Student: Which surface of the target, the ribosomal processing cysteine protease Prp from Proteinivoraceae, does this nanobody cover?

The target: MVKVSFKKEKENYVGYEIVGHSGYSQHGEDIVCAAISALAQTTLLGIKKLVTEDLTYDVRSGYLKVTYPKKLTEKQRADVNLLTEAMFLGLREIEKQYEKYLKVSIVSI

The starting binder: EVQLVESGGGLVQTGDSLRLSCAASGSFVPFYSMAWFRQAPGKQRELVARVGALGSTDYADFAKVRFTISRDTAKQTVYLQMSSLRPEDTAVYYCAVEDIMKAYWGQGTQVTVSS

In silico complex, binder last:
Amino acid sequence: MVKVSFKKEKENYVGYEIVGHSGYSQHGEDIVCAAISALAQTTLLGIKKLVTEDLTYDVRSGYLKVTYPKKLTEKQRADVNLLTEAMFLGLREIEKQYEKYLKVSIVSI
Amino acid sequence: EVQLVESGGGLVQTGDSLRLSCAASGSFVPFYSMAWFRQAPGKQRELVARVGALGSTDYADFAKVRFTISRDTAKQTVYLQMSSLRPEDTAVYYCAVEDIMKAYWGQGTQVTVSS
Repeated sequence: MVKVSFKKEKENYVGYEIVGHSGYSQHGEDIVCAAISALAQTTLLGIKKLVTEDLTYDVRSGYLKVTYPKKLTEKQRADVNLLTEAMFLGLREIEKQYEKYLKVSIVSI
Repeated sequence: EVQLVESGGGLVQTGDSLRLSCAASGSFVPFYSMAWFRQAPGKQRELVARVGALGSTDYADFAKVRFTISRDTAKQTVYLQMSSLRPEDTAVYYCAVEDIMKAYWGQGTQVTVSS
């Protein structure tokens, strides 16, 4: 099972975390894991290249964590929220079809 | 696609130092963790050390004191500085680049430590 959690402070996303997988996969034939990876990496790339370089992230087999800067302009905050919301909505649609393999949650802080 | 070029292995004596390097290329490599694993004959491949894209490190217990992992982010090259080498460090050392879903592996470089 892959667990994706999004962290929110009031109405603003502050980051996301993905945990799970069977360790070092030689295949990558799990289409659910491939879809999750594509959404998560596209969101990370999009924020880094289009919004702000000032991200904290760690990507390794079975683990991904992205933390957004606390200090963002109003435009940067809106853009980060939009990109992160798109990722969340995509993952929720995958979860509906693959409940045994994916759990998506929002954690308020 | 990820490509890996390893170098730096060889035959050394107990107590010597050795530096391994691995250059990685690929569009998403700047986001991925890089790691060194090792495999002695008849044993399972084991983590030696890992370094994240932003510099965080993780070491196996046997490596914490004697080995140092580092990464040149401009070249996307990972290094393993091995000090006070022992015969039990004899193994093939593999470079890895870690996507969330899979690892990309180098061909391996032999390290042999004689008594």

Tutor: It covers a strand edge, the adjoining loop and a neighbouring helical face. All structures and outcomes here are computed predictions, with nothing measured. Numbering runs sequentially along each chain, without an antibody scheme.

Student: In CDR1, binder Phe31 rests against target Leu44, Leu45, Lys48 and Tyr57. True or false: phenylalanine 31 to tyrosine would cost predicted binding.

Tutor: False; predicted binding is retained. The ring keeps the same neighbours, so the hydroxyl seems to add little. The starting design remains the running best.

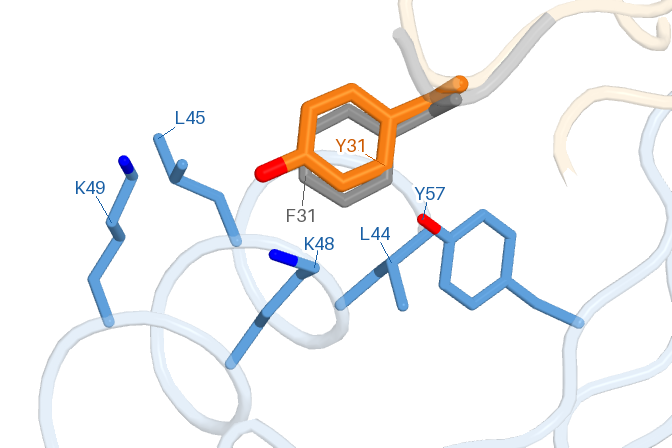
Phenylalanine 31 to tyrosine, with the old side chain gray, the new one orange, and target Leu44, Leu45, Lys48 and Tyr57 blue. Dashes in these pictures mark polar contacts in a single prediction; a bond that most other predictions lack is treated as absent in the text.

Student: Binder Ser33 hydrogen-bonds to target Asp58 and the Val59 backbone, and touches Arg60. Would serine 33 to glutamate be a gain or a loss?

Tutor: A large predicted loss. No reliable bound arrangement emerges, so it is only an inference that glutamate is too long or is repelled by target Asp58.

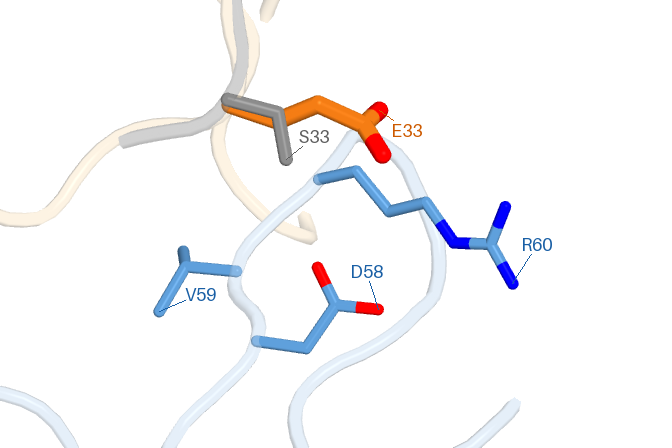
Serine 33 to glutamate, overlaid on the earlier design's pose, beside target Asp58, Val59 and Arg60.

Student: In CDR2, binder Leu54 lies against target Thr56 and Tyr57. Could you check whether leucine 54 to glutamine gives the target a stronger partner?

Tutor: Yes, a stronger one is predicted, and it becomes the running best. Glutamine keeps that packing and hydrogen-bonds to the target backbone at Leu55 and Tyr57, probably satisfying polar groups that leucine cannot.

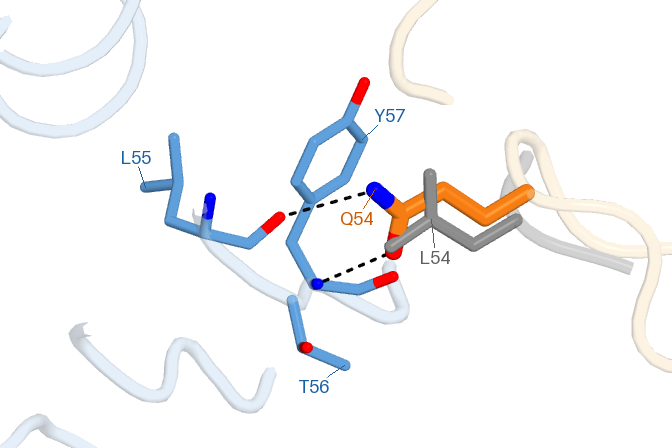
Leucine 54 to glutamine, with target Leu55, Thr56 and Tyr57.

Student: In CDR3, binder Asp99 hydrogen-bonds to target Gln41 and pairs backbones with Ser61. How does aspartate 99 to phenylalanine affect the bound state?

Tutor: The modelled complex is greatly destabilised. Both bonds vanish, and the ring only grazes target Gln41, Arg60 and Ser61. A bulky hydrophobe apparently suits this polar spot poorly.

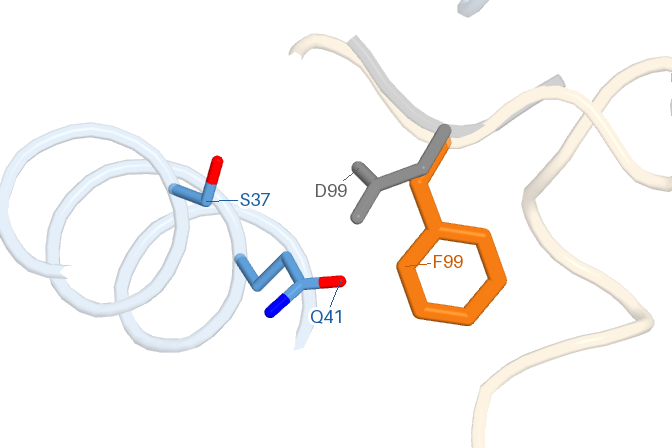
Aspartate 99 to phenylalanine, near target Ser37 and Gln41.

Student: Binder Pro30, in CDR1, just brushes target Tyr57. Give a verdict on proline 30 to glutamate: tighter, looser or the same?

Tutor: Tighter in the prediction, so the substitution joins Gln54 in the running best. Glutamate forms a salt bridge with target Lys48, which likely outweighs the loss of binder Asp99's hydrogen bond to target Gln41.

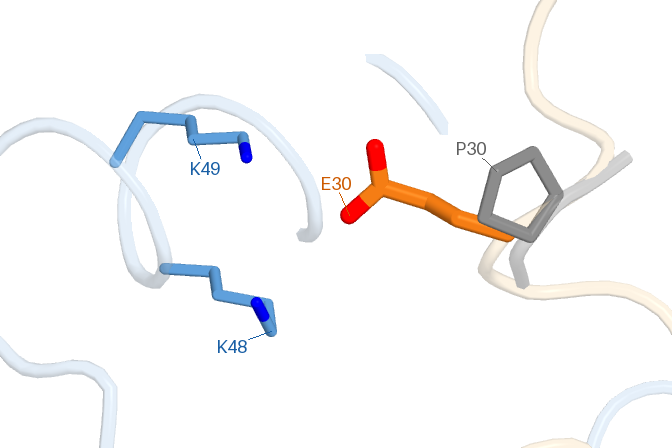
Proline 30 to glutamate, with target Lys48 and Lys49.

Student: Binder Ser33 still bonds to target Val59 and touches Arg60. On this new background, is serine 33 to glutamate expected to increase affinity?

Tutor: No; a decrease is expected. The backbone pairing with target Val59 survives, but the side-chain bond goes, and binder Arg50 leaves target Arg60. Placing a negative charge near target Asp58 probably hurts.

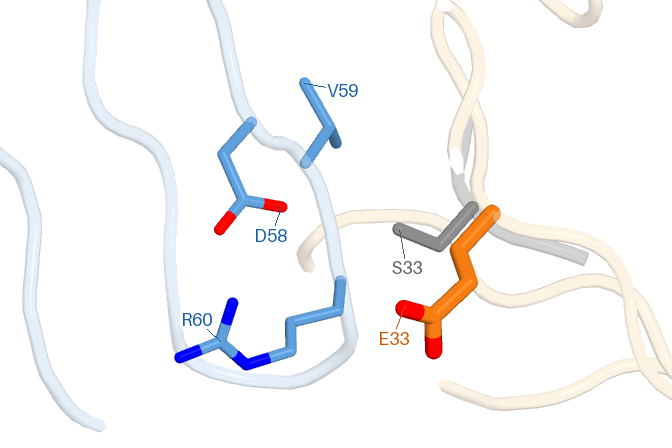
Serine 33 to glutamate, with target Asp58, Val59 and Arg60.

Student: True or false: at that same contact with target Val59 and Arg60, serine 33 to aspartate would cost predicted binding.

Tutor: True, and the predicted loss is large. Aspartate also keeps the backbone pairing and sits near target Asp58, while binder Arg50 loses target Arg60 and binder Ile100 loses target Leu64. A shorter acid apparently does not escape the repulsion.

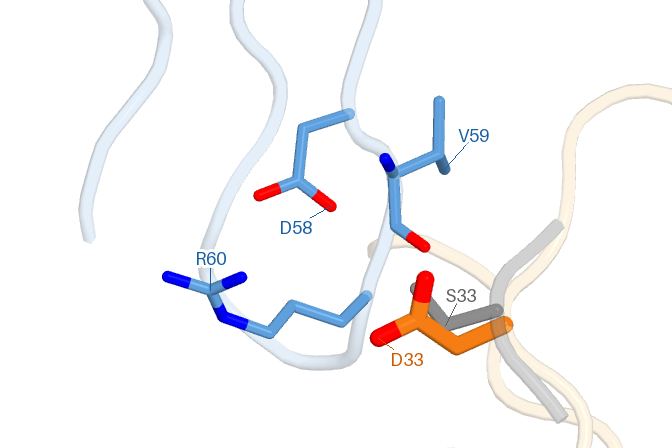
Serine 33 to aspartate, with target Asp58, Val59 and Arg60.

Student: Binder Arg50, in CDR2, leans on target Arg60 despite their like charges. Would arginine 50 to histidine be a gain or a loss?

Tutor: A predicted loss. Histidine still touches target Arg60, and binder Ser33 trades its Arg60 contact for a bond to target Asp58. Binder Met101 also loses target Val2. The lost packing may matter more than the relieved repulsion.

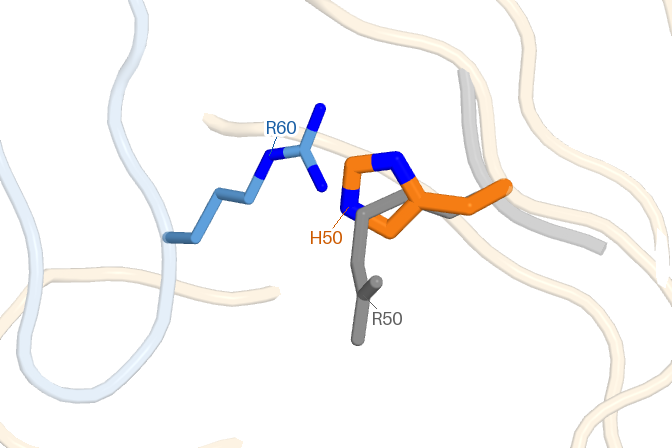
Arginine 50 to histidine, beside target Arg60.

Student: Binder Gln54 bonds to the backbone of target Leu55 and Tyr57 and lies along Thr56 and Tyr57. Does glutamine 54 to serine make a stronger partner than the running best?

Tutor: No, a far weaker one is predicted. Only the bond to target Tyr57 remains. Serine seems too short to reach Leu55 or cover the strand.

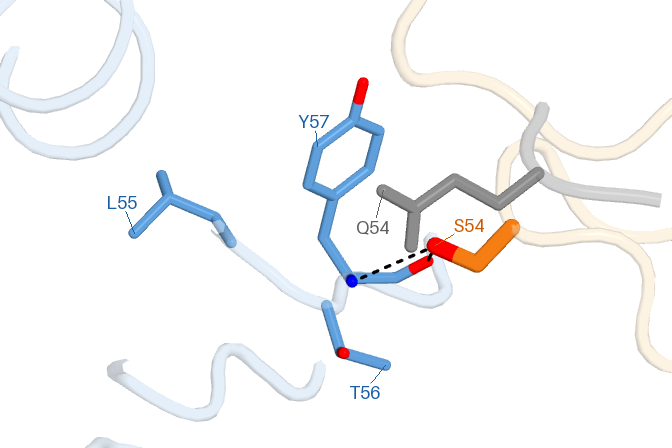
Glutamine 54 to serine, with target Leu55, Thr56 and Tyr57.

Student: Binder Tyr32, in CDR1, contacts target Val59 and Gln41, hydrogen-bonding to the latter. How would you characterise the impact of tyrosine 32 to arginine?

Tutor: The modelled bound state is about as stable, so tyrosine stays. Arginine keeps the hydrogen bond without the packing, and binder Asp99 regains its bond to target Gln41, perhaps compensating.

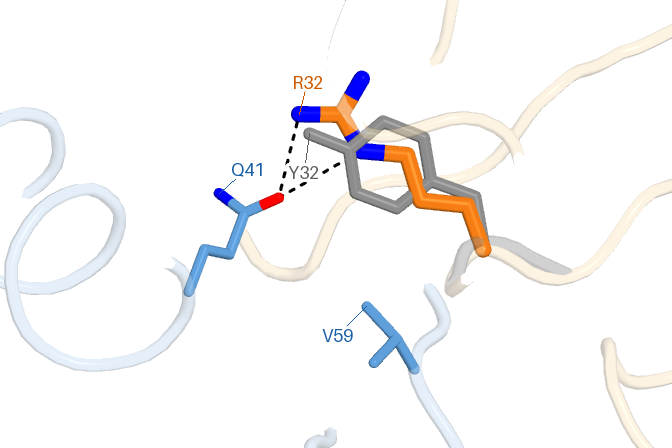
Tyrosine 32 to arginine, with target Gln41 and Val59.

Student: Binder Ile100, in CDR3, nestles among target Ile18, Ser37, Tyr63 and Leu64, pairing backbones with Gly62. Is isoleucine 100 to histidine tighter, looser or the same?

Tutor: About the same, as computed, and isoleucine stays. Histidine preserves those contacts and adds a hydrogen bond to target Ser37, which may merely repay the cost of burying a polar ring.

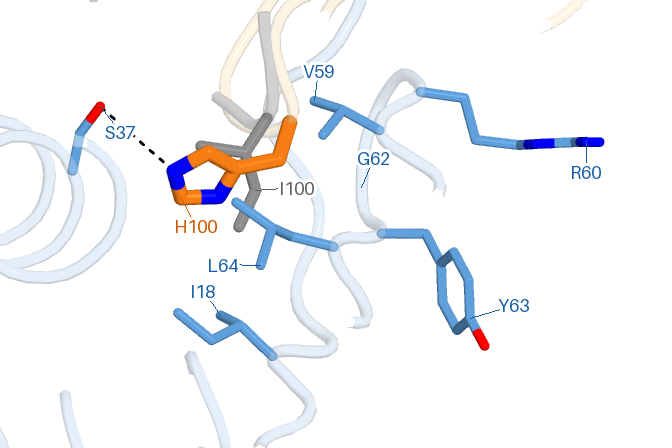
Isoleucine 100 to histidine, among target Ile18, Ser37, Gly62, Tyr63 and Leu64.

Student: Binder Phe28, in CDR1, covers target Gln41 and Leu45. Is phenylalanine 28 to serine expected to increase affinity?

Tutor: No; a large decrease is expected. Serine makes no lasting target contact, and although binder Asp99 bonds to target Gln41 again, that apparently cannot replace a ring against the helix.

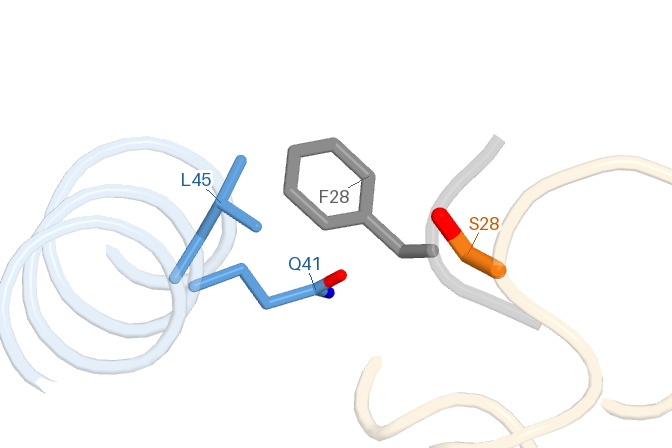
Phenylalanine 28 to serine, with target Gln41 and Leu45.

Student: Binder Met101, in CDR3, touches target Val2, Cys33 and Ile36. True or false: methionine 101 to phenylalanine would cost predicted binding.

Tutor: False; predicted binding improves, and this step gives the new running best. The ring keeps those partners and adds target Ser22 and Ser37, probably filling this largely hydrophobic patch better. Meanwhile binder Asp99 loses its backbone bond to target Ser61, and binder Ile100 loses target Ser37.

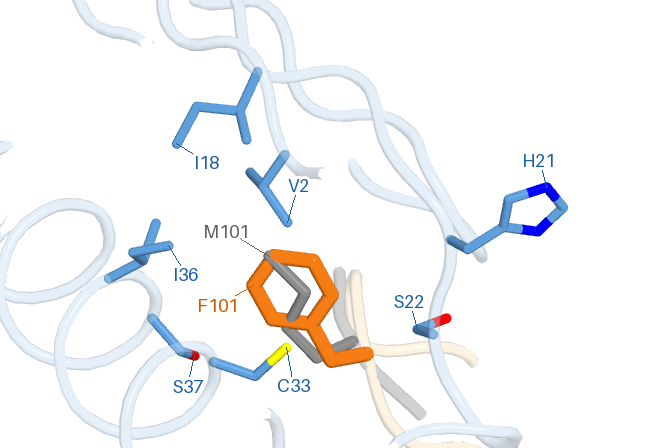
Methionine 101 to phenylalanine, among target Val2, Ser22, Cys33, Ile36 and Ser37.

Student: Binder Gly52, in CDR2, has no consistent target contact. Would glycine 52 to threonine be a gain or a loss?

Tutor: Neither, by prediction, so glycine stays. Threonine skims target Asp58 and Arg60, and the binder's own Asp58 gains a salt bridge to that arginine. The contacts do not explain why this brings no benefit.

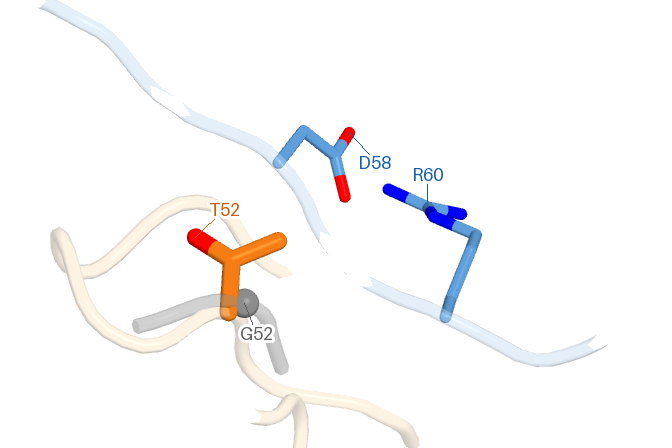
Glycine 52 to threonine, near target Asp58 and Arg60.

Student: Nearby, binder Ser56 scarcely reaches target Asp58. Could you check whether serine 56 to isoleucine makes a stronger partner?

Tutor: No, an equivalent one is predicted, and serine stays. Isoleucine only brushes target Asp58 and Arg60, while binder Ala53 loses target Tyr57. This position seems peripheral.

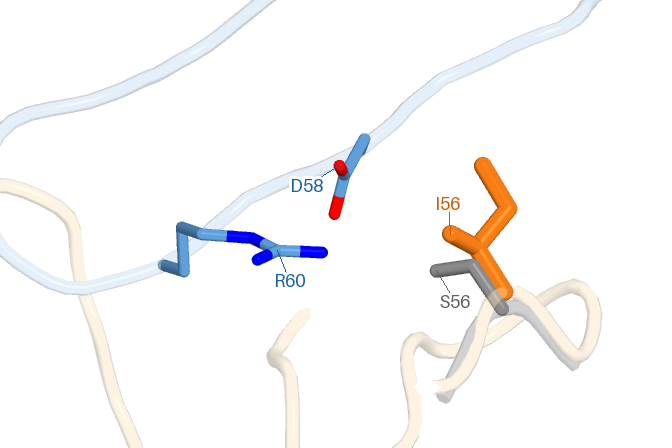
Serine 56 to isoleucine, near target Asp58 and Arg60.

Student: Binder Ser33 touches target Arg60, and its hydroxyl bonds to the Val59 backbone. What does serine 33 to alanine do to the bound state?

Tutor: Its predicted stability is essentially unaltered, and serine stays. Alanine keeps the backbone pairing and the Arg60 contact, while binder Phe101 picks up target His21. Smallness appears to matter more than the hydroxyl.

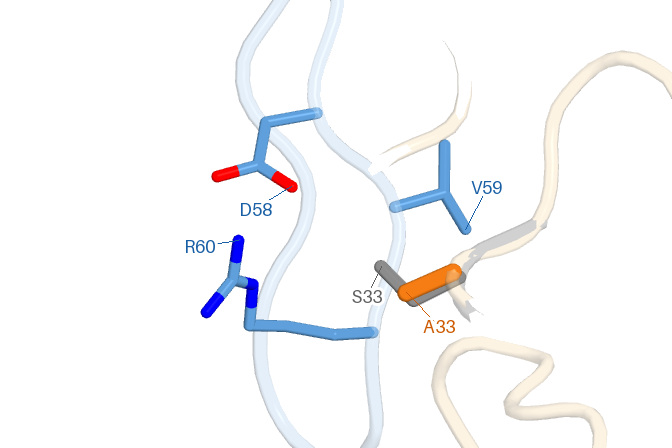
Serine 33 to alanine, with target Asp58, Val59 and Arg60.

Student: The binder's Asp58, in CDR2, only grazes target Arg60. What is the verdict on aspartate 58 to serine?

Tutor: Much the same predicted binding, so aspartate stays. Serine has no persistent target contact, and binder Phe101 again reaches target His21. The aspartate probably contributes little.

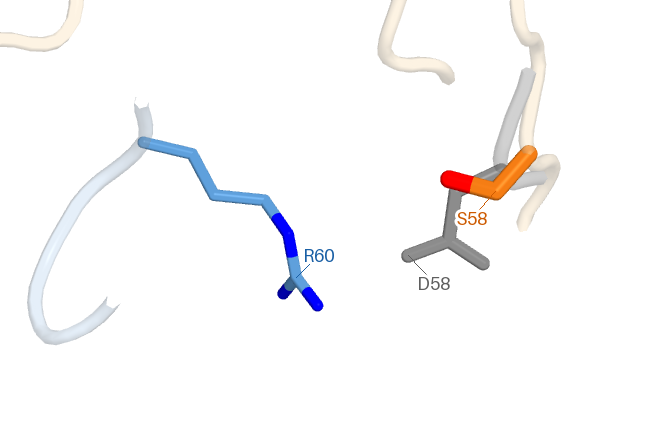
Binder aspartate 58 to serine, near target Arg60.

Student: With binder Ser33 still against target Val59 and Arg60, is serine 33 to arginine expected to increase affinity?

Tutor: No; a large decrease is expected. Arginine presses against the like-charged target Arg60, and the Val59 bonds disappear. Binder Arg50 loses target Arg60, and binder Ile100 loses target Ile18. Flanked by an acid and a base, this site seems to suit only small, neutral residues.

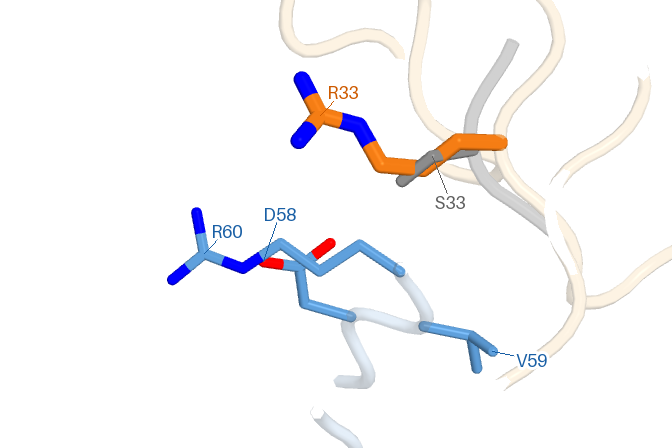
Serine 33 to arginine, with target Asp58, Val59 and Arg60.

Student: Binder Asp99 now makes only glancing contact with target Ser37, Gln41, Val59, Arg60 and Ser61. True or false: aspartate 99 to glutamine would cost predicted binding.

Tutor: False; predicted binding is retained, and aspartate stays. Glutamine hydrogen-bonds to target Gln41. Given the phenylalanine result here, polarity may matter more than charge.

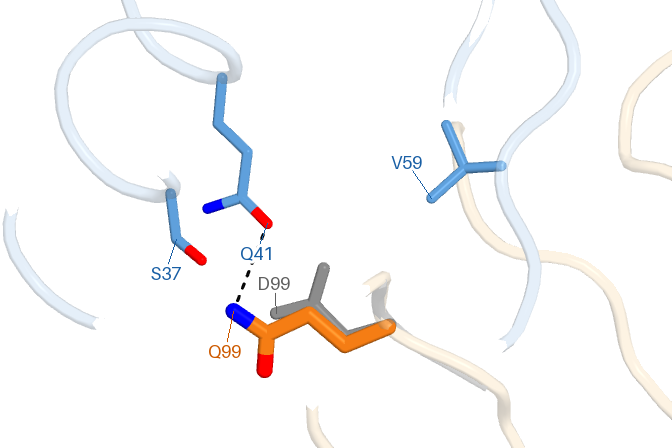
Aspartate 99 to glutamine, with target Ser37, Gln41 and Val59.

Student: Which design is best overall?

Tutor: The one combining leucine 54 to glutamine, proline 30 to glutamate and methionine 101 to phenylalanine. It is predicted to bind far better than the start, with a confidently modelled interface.

Its sequence: EVQLVESGGGLVQTGDSLRLSCAASGSFVEFYSMAWFRQAPGKQRELVARVGAQGSTDYADFAKVRFTISRDTAKQTVYLQMSSLRPEDTAVYYCAVEDIFKAYWGQGTQVTVSS

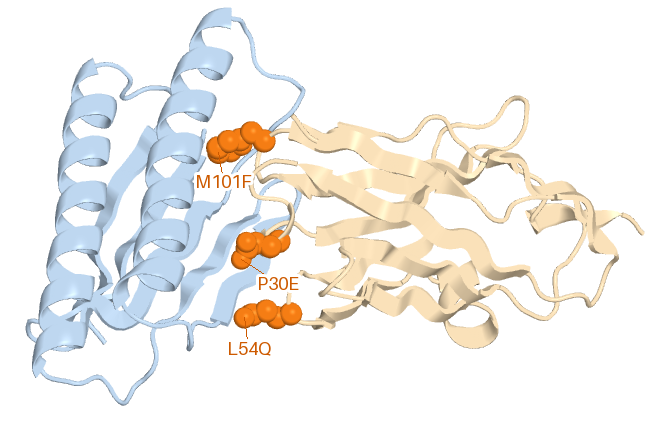
The final complex, with the target pale blue, the binder pale orange and the side chains that differ from the start as orange spheres.

Student: What does this target want from a binder?

Tutor: On the helical face, the predictions favor aromatic rings at binder positions 28 and 31 around target Leu45, a glutamate at binder 30 facing target Lys48, and a residue at binder 32 that hydrogen-bonds to target Gln41.

Along the strand, they favor a small, neutral residue at binder 33, pairing backbones with target Val59, and a polar side chain at binder 54 long enough both to pack and to bond to the target backbone. At binder 50, arginine fares better than histidine despite facing target Arg60.

In the binder's CDR3, they favor a polar residue at 99, isoleucine or histidine filling the space at 100, and an aromatic ring at 101 against target Val2, Cys33 and Ile36. In the binder, they argue against either charge at 33, shrinking 28 or 54 to serine, and a bulky hydrophobe at 99.